Interviewer: A tryptophan sits between an arginine and a histidine in one loop of our target, a bacterial Rieske domain-containing protein. The binder is a nanobody, and both chains are numbered sequentially.

The target sequence is: MSQRIKMCQVNELPAGRVVEKRIMARRVAVFNDRGTFYAIESDCKHMKASLAAGEVAEGVVTCRWHQWKYDLRTGECLGRPGMRLRTYPVEIVDDTIILVV

The starting nanobody is: QVQLVESGGGLVQAGGSLRLSCAASGYTSSIDEIGWFRQAPGKEREGVAAMIRSDGSTLYADSVKGRFTISRDKGKNTVYLQMDSLKPEDTATYYCAALVRDPNGIKGFQWGQGTQVTVSS

In silico complex, binder last:
Amino acid sequence: MSQRIKMCQVNELPAGRVVEKRIMARRVAVFNDRGTFYAIESDCKHMKASLAAGEVAEGVVTCRWHQWKYDLRTGECLGRPGMRLRTYPVEIVDDTIILVV
Amino acid sequence: QVQLVESGGGLVQAGGSLRLSCAASGYTSSIDEIGWFRQAPGKEREGVAAMIRSDGSTLYADSVKGRFTISRDKGKNTVYLQMDSLKPEDTATYYCAALVRDPNGIKGFQWGQGTQVTVSS
Repeated sequence: MSQRIKMCQVNELPAGRVVEKRIMARRVAVFNDRGTFYAIESDCKHMKASLAAGEVAEGVVTCRWHQWKYDLRTGECLGRPGMRLRTYPVEIVDDTIILVV
Repeated sequence: QVQLVESGGGLVQAGGSLRLSCAASGYTSSIDEIGWFRQAPGKEREGVAAMIRSDGSTLYADSVKGRFTISRDKGKNTVYLQMDSLKPEDTATYYCAALVRDPNGIKGFQWGQGTQVTVSS
């Protein structure tokens, strides 16, 4: 059974801003990459640091501390095959960003 | 709004030390993480050291571990970066930066103006 969780309004999440919430046992962040919203688990596999502190450019979020890069669409760690973060569908309903879990 | 003001940069010989300061003001209770980034000419900006507000834990880039120490002033909103055993490779503009959270969980960085550190051989 899918659950739908309100994350924030679209106007609260311009480029350079991120929303992060704990969803069950994981932290999940929603990023804005050039007007498209992506949801990905935000606990970096390398360290306890959150990808919410990461830099987003051209479909990739980069962990600022060890420069590990993750594809926002697939969750794959670039250059490290088999290492993947979970991604989540995002829906926009009445200017509200909804996470589908 | 949070304001960040850095100080303490300068010219130093290799093997020397510098201490950078970052004074935070404004709505400082909203800071989740505060620390230092650096950028050398022609290179990407990189994280150097950070302090996590919730538990006081620290993070360091591998290139500075054992040489740099982040600390804070108890009861004040000032963080420091003690830089020992400086190398020419540490030459960069150093920025104080804070990850600031609003009540809805929205986060963004606030940046200082930067301070230059030059390490001569």

How does it meet that tryptophan, W65?

Designer: The binder's A50 and L59 rest against it, while CDR3 reaches the target's strand around V18 to E20. Every structure and binding effect here is computed, so however believable, none is a measurement.

Interviewer: Each candidate makes replacements in the best binder so far, the incumbent. I106, in CDR3, lies against the target's C8, E12, L13, R17 and V19. Would I106V hurt binding?

Designer: No, the prediction is no real effect, so the incumbent stays. Valine loses L13 but keeps the others, apparently enough to preserve the hydrophobic fit.

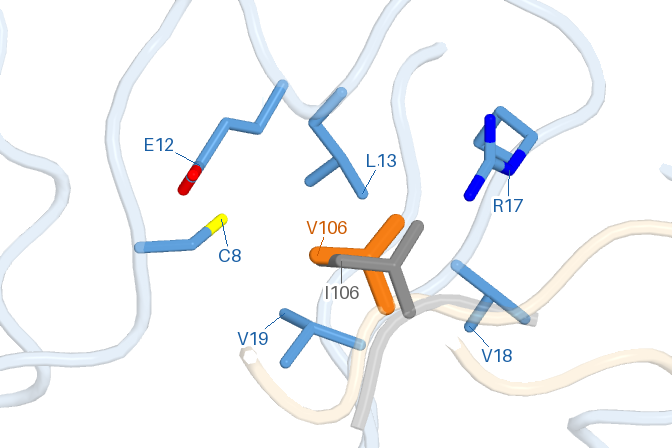
I106V near the target's C8, L13 and V19, with the old side chain gray, the new one orange and target residues blue. In every panel, a dashed line is a polar contact in that particular model; the text follows the consensus of the predictions, so the two can differ.

Interviewer: Next door, the binder's G105 makes a backbone hydrogen bond with the target's E20. What consequence does G105W+I106E have?

Designer: Predicted binding becomes far weaker, with no reliable docking. Tryptophan may crowd the strand, and glutamate may put a charge in a greasy spot near the target's E12, but the two effects can't be separated.

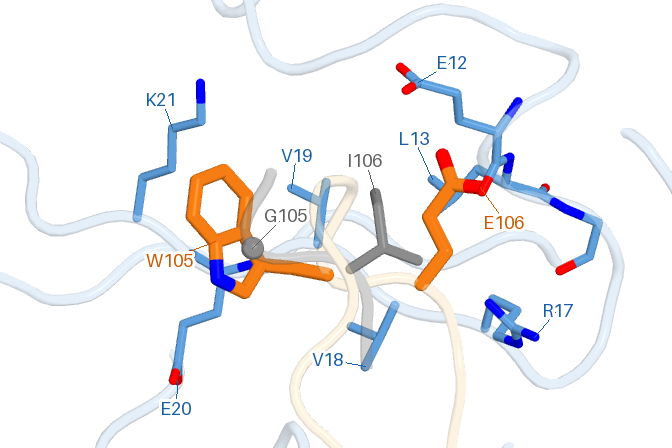
G105W+I106E laid onto the earlier pose, near the target's E12, V19 and E20.

Interviewer: The binder's K107 pairs backbones with the target's V18 and forms a salt bridge with E20. How does K107Q affect the favourability of binding?

Designer: It goes down sharply in the prediction, and the pose becomes uncertain. Glutamine can make the same backbone bond, so the missing positive charge is the likely cause.

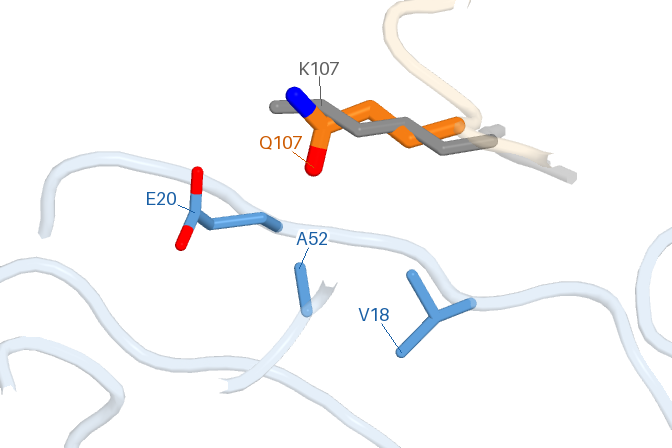
K107Q beside the target's V18 and E20.

Interviewer: Back to A50, in CDR2, against the target's W65. Is the effect of A50D on affinity positive, negative or null?

Designer: Negative, as modelled, and no dependable pose emerges. Burying a carboxylate against an aromatic ring probably costs too much lost hydration.

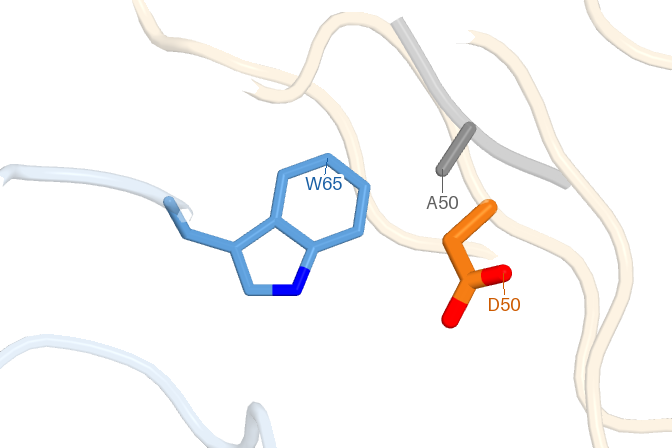
A50D beside the target's W65.

Interviewer: Tell me what G105N does to affinity, given that glycine's backbone bond to the target's E20.

Designer: It leaves predicted affinity about the same, and the incumbent stands. Asparagine also bonds to the E20 backbone, and the binder's D102 gains a salt bridge with the target's R17. Glycine seems not to be essential here.

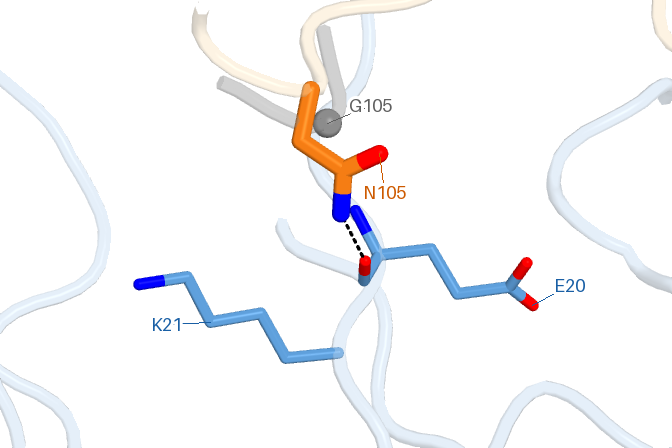
G105N near the target's E20 and K21.

Interviewer: Would A50S+I106V hurt, changing both the alanine on the target's W65 and the isoleucine by its V19?

Designer: Yes, it's predicted to hurt, and the binder has no settled placement. Since I106V alone is neutral, suspicion falls on serine. Both polar replacements at 50 suggest that W65 prefers a nonpolar neighbour.

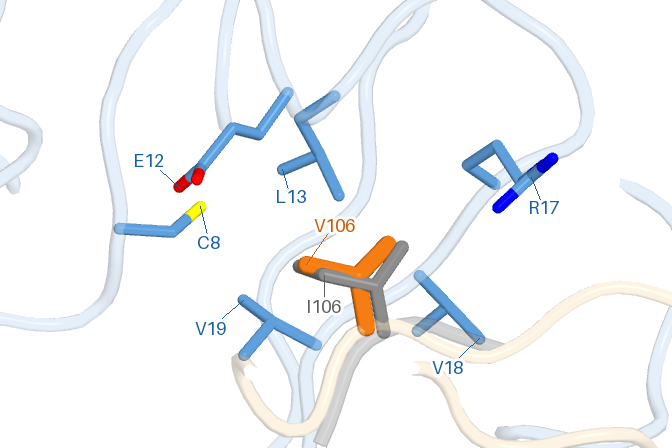
The I106V part of A50S+I106V, near the target's C8, L13 and V19.

Interviewer: S54, in CDR2, has no lasting contact with the target. What follows from S54R?

Designer: Predicted binding becomes stronger, making this the incumbent. Arginine reaches the target's D43 for a salt bridge and lies against R27, despite their like charges. The binder's E33 gains hydrogen bonds to the target's W65 and S50 backbone, while F109 leaves the target's A53. The longer reach and new bonds plausibly outweigh the repulsion.

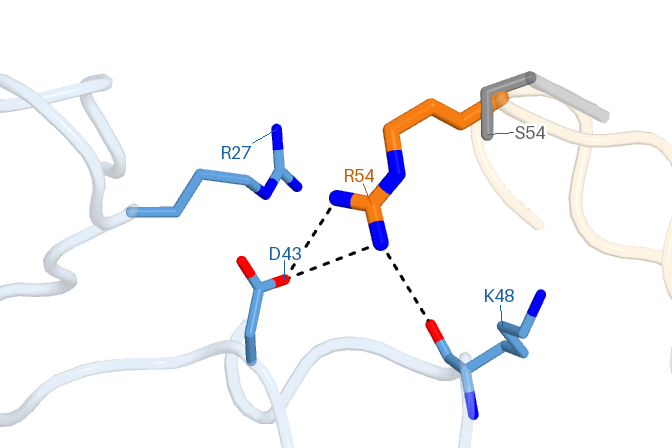
S54R near the target's R27, D43 and K48, with the old binder laid onto the new pose.

Interviewer: In CDR3, N104 hydrogen-bonds to the target's E12. How does N104G affect the favourability of binding?

Designer: It goes down, by prediction. Glycine only grazes the target's V19 and K21, though the binder's F109 returns to A53. Losing the bond and loosening the loop could both contribute.

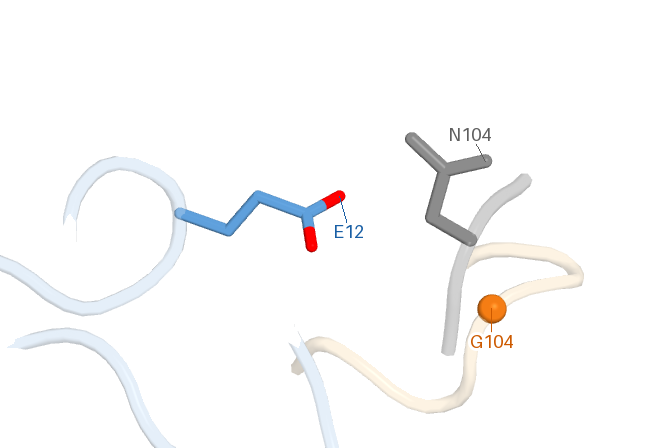
N104G near the target's E12.

Interviewer: E33, in CDR1, has those two hydrogen bonds and also leans on the target's W65. Is E33G positive, negative or null?

Designer: Negative for predicted affinity. Glycine makes no consistent contact, the binder's R54 loses its salt bridge, and L99 leaves the target's A52 and A53. Contacts gained by G47 and F109 evidently don't compensate, which suggests E33 steadies the surrounding interface.

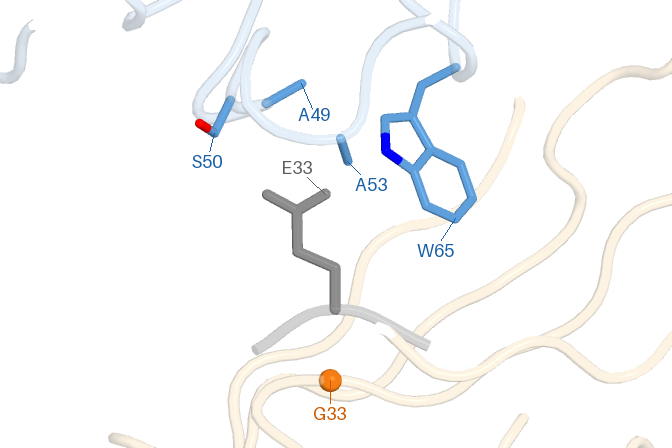
E33G near the target's S50 and W65.

Interviewer: The binder's I52, in CDR2, touches the target's A49. Tell me what I52F does to affinity.

Designer: It raises computed affinity, and this candidate becomes the incumbent. Phenylalanine keeps A49 and reaches W65, while the binder's F109 regains the target's A53. The broader ring probably covers this nonpolar surface more fully.

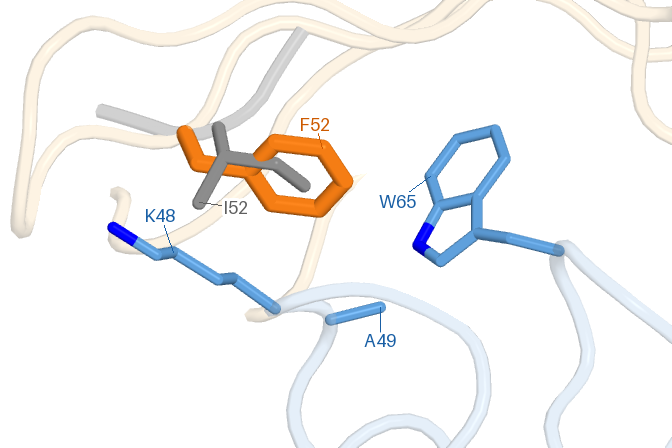
I52F near the target's K48, A49 and W65.

Interviewer: L99, in CDR3, sits on the target's helical A52 and A53. Would L99F hurt?

Designer: Yes, weaker binding is expected. The ring adds the target's V18, and the binder's N104 recovers a bond to E12 that has lapsed in the incumbent. But E33 loses the target's S50, F52 loses W65, and R54 loses its bridge to D43. The extra bulk seems to shift the binder away from those partners.

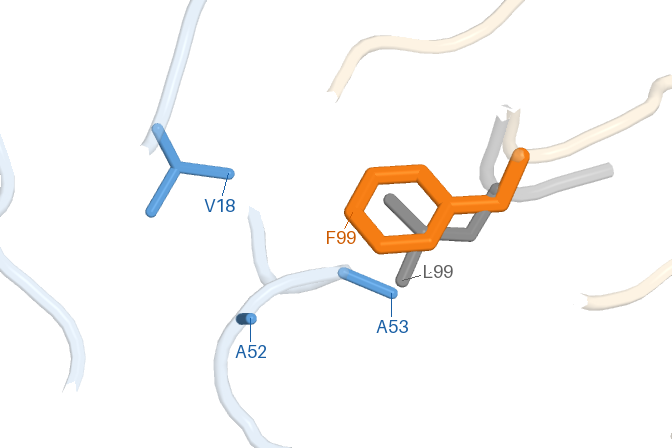
L99F near the target's V18, A52 and A53.

Interviewer: The binder's G35 only brushes the target's W65. What consequence does G35E have?

Designer: Modelled binding becomes much weaker, without a trustworthy pose. There is probably little room for a long, charged side chain so near the tryptophan.

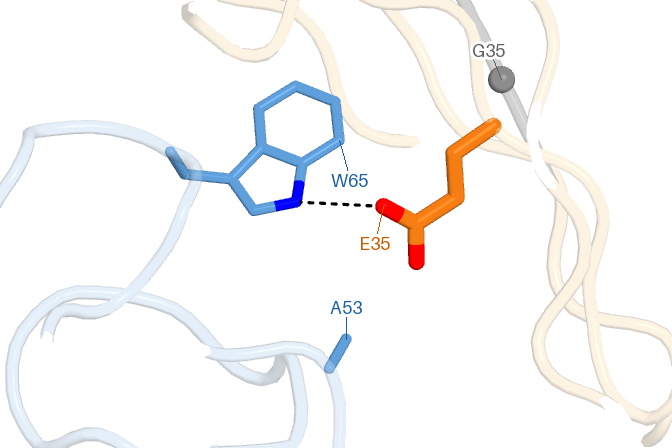
G35E near the target's A53 and W65.

Interviewer: In the incumbent, CDR3's F109 contacts the target's A53, R64 and W65. How does F109A affect the favourability of binding?

Designer: It falls steeply in the prediction. Alanine holds no contact, the binder's E33 loses both hydrogen bonds, and F52 leaves W65. The binder's R45 also comes near the like-charged R64 of the target. The ring appears to support this whole region.

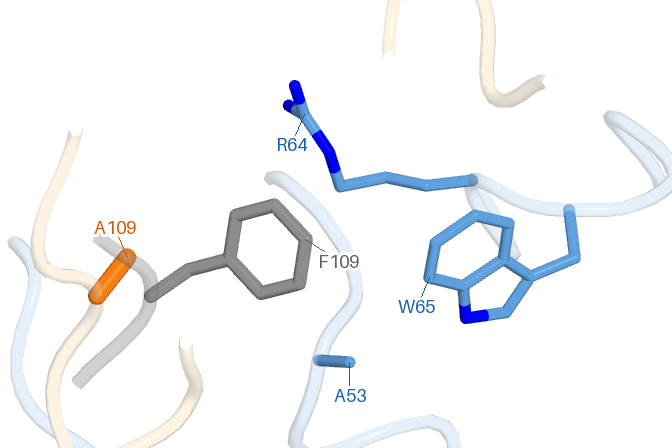
F109A near the target's A53, R64 and W65.

Interviewer: And F109N, replacing the same ring among those three target residues: positive, negative or null?

Designer: Strongly negative, as computed. Asparagine hydrogen-bonds to the target's R64 and A53 backbone, and the binder's framework gains contacts, including a salt bridge from E44 to the target's K69. Yet E33 and F52 suffer the same losses as with alanine. Polar bonds apparently can't substitute for the ring's packing.

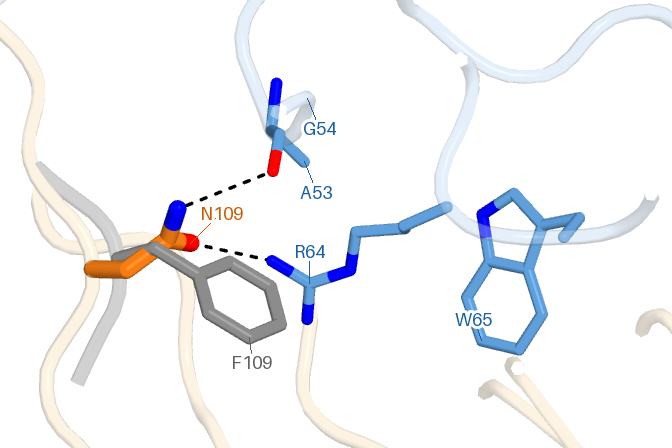
F109N near the target's A53, R64 and W65.

Interviewer: The binder's I34 just skims the target's W65, and L59 now rests on its M47 and H66. Tell me what I34D+L59G does to affinity.

Designer: It lowers predicted affinity greatly, leaving no convincing pose. Position 34 normally points into a nanobody's core, where aspartate could disturb the fold, while glycine strips the packing at 59. Either or both could be responsible.

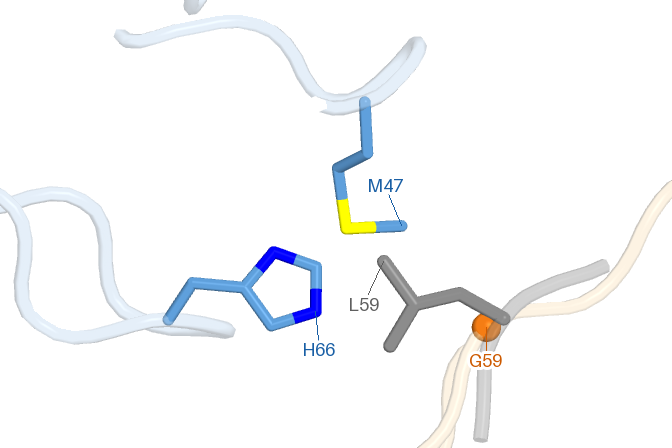
The L59G part of I34D+L59G, near the target's M47 and H66.

Interviewer: S30, in CDR1, makes no regular target contact. Would S30G+L59D hurt, again replacing the leucine on the target's M47 and H66?

Designer: No, it should help, according to the prediction, and it becomes the incumbent. D59 hydrogen-bonds to H66, while G30 still has no steady partner. The binder's F52 leaves W65, and R54 loses a bond to the target's K48 backbone and nears its like-charged R22. The histidine bond is a plausible benefit, but neither replacement is tested alone.

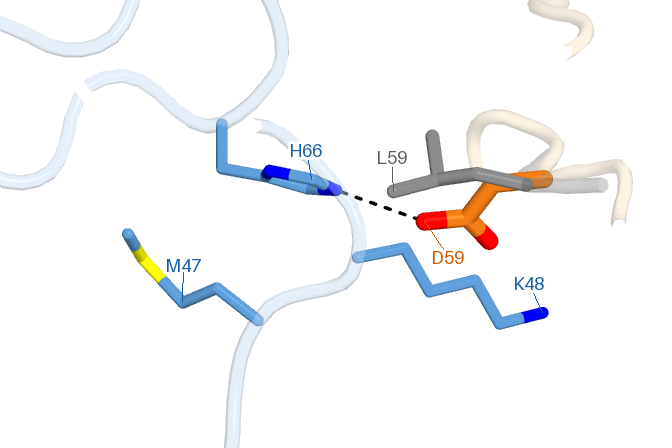
The L59D part of S30G+L59D, near the target's M47, K48 and H66.

Interviewer: Which design comes out best overall?

Designer: That one, carrying S30G+I52F+S54R+L59D. It is predicted to bind far better than the starting nanobody, with a confidently modelled interface.

Its sequence is: QVQLVESGGGLVQAGGSLRLSCAASGYTSGIDEIGWFRQAPGKEREGVAAMFRRDGSTDYADSVKGRFTISRDKGKNTVYLQMDSLKPEDTATYYCAALVRDPNGIKGFQWGQGTQVTVSS

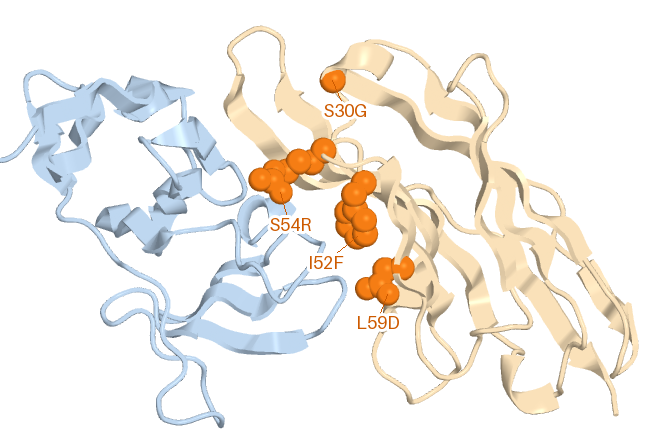
The final complex, with the target pale blue, the binder pale orange and side chains that differ from the start as orange spheres.

Interviewer: So what does this target want from a binder?

Designer: The predictions favor a close, mostly nonpolar fit around the target's R64 and W65: the binder's F37 and F109 for ring packing, alanine at 50, and glycine rather than glutamate at 35. They prefer phenylalanine at 52, ending up against the target's K48 and A49, but leucine at 99, on its A52 and A53.

Along the target's strand, they favor a branched hydrophobic residue at binder position 106 and lysine at 107 facing E20. Keeping N104 beats glycine, although its bond to E12 comes and goes.

Polar groups fare best with a specific partner: the binder's E33 with the target's S50 and W65, R54 with D43, and, less certainly, D59 with H66. The predictions argue against polar side chains at 50, extra bulk at 99, and giving up the side chain at 33, the charge at 107 or the ring at 109, even when new contacts appear elsewhere.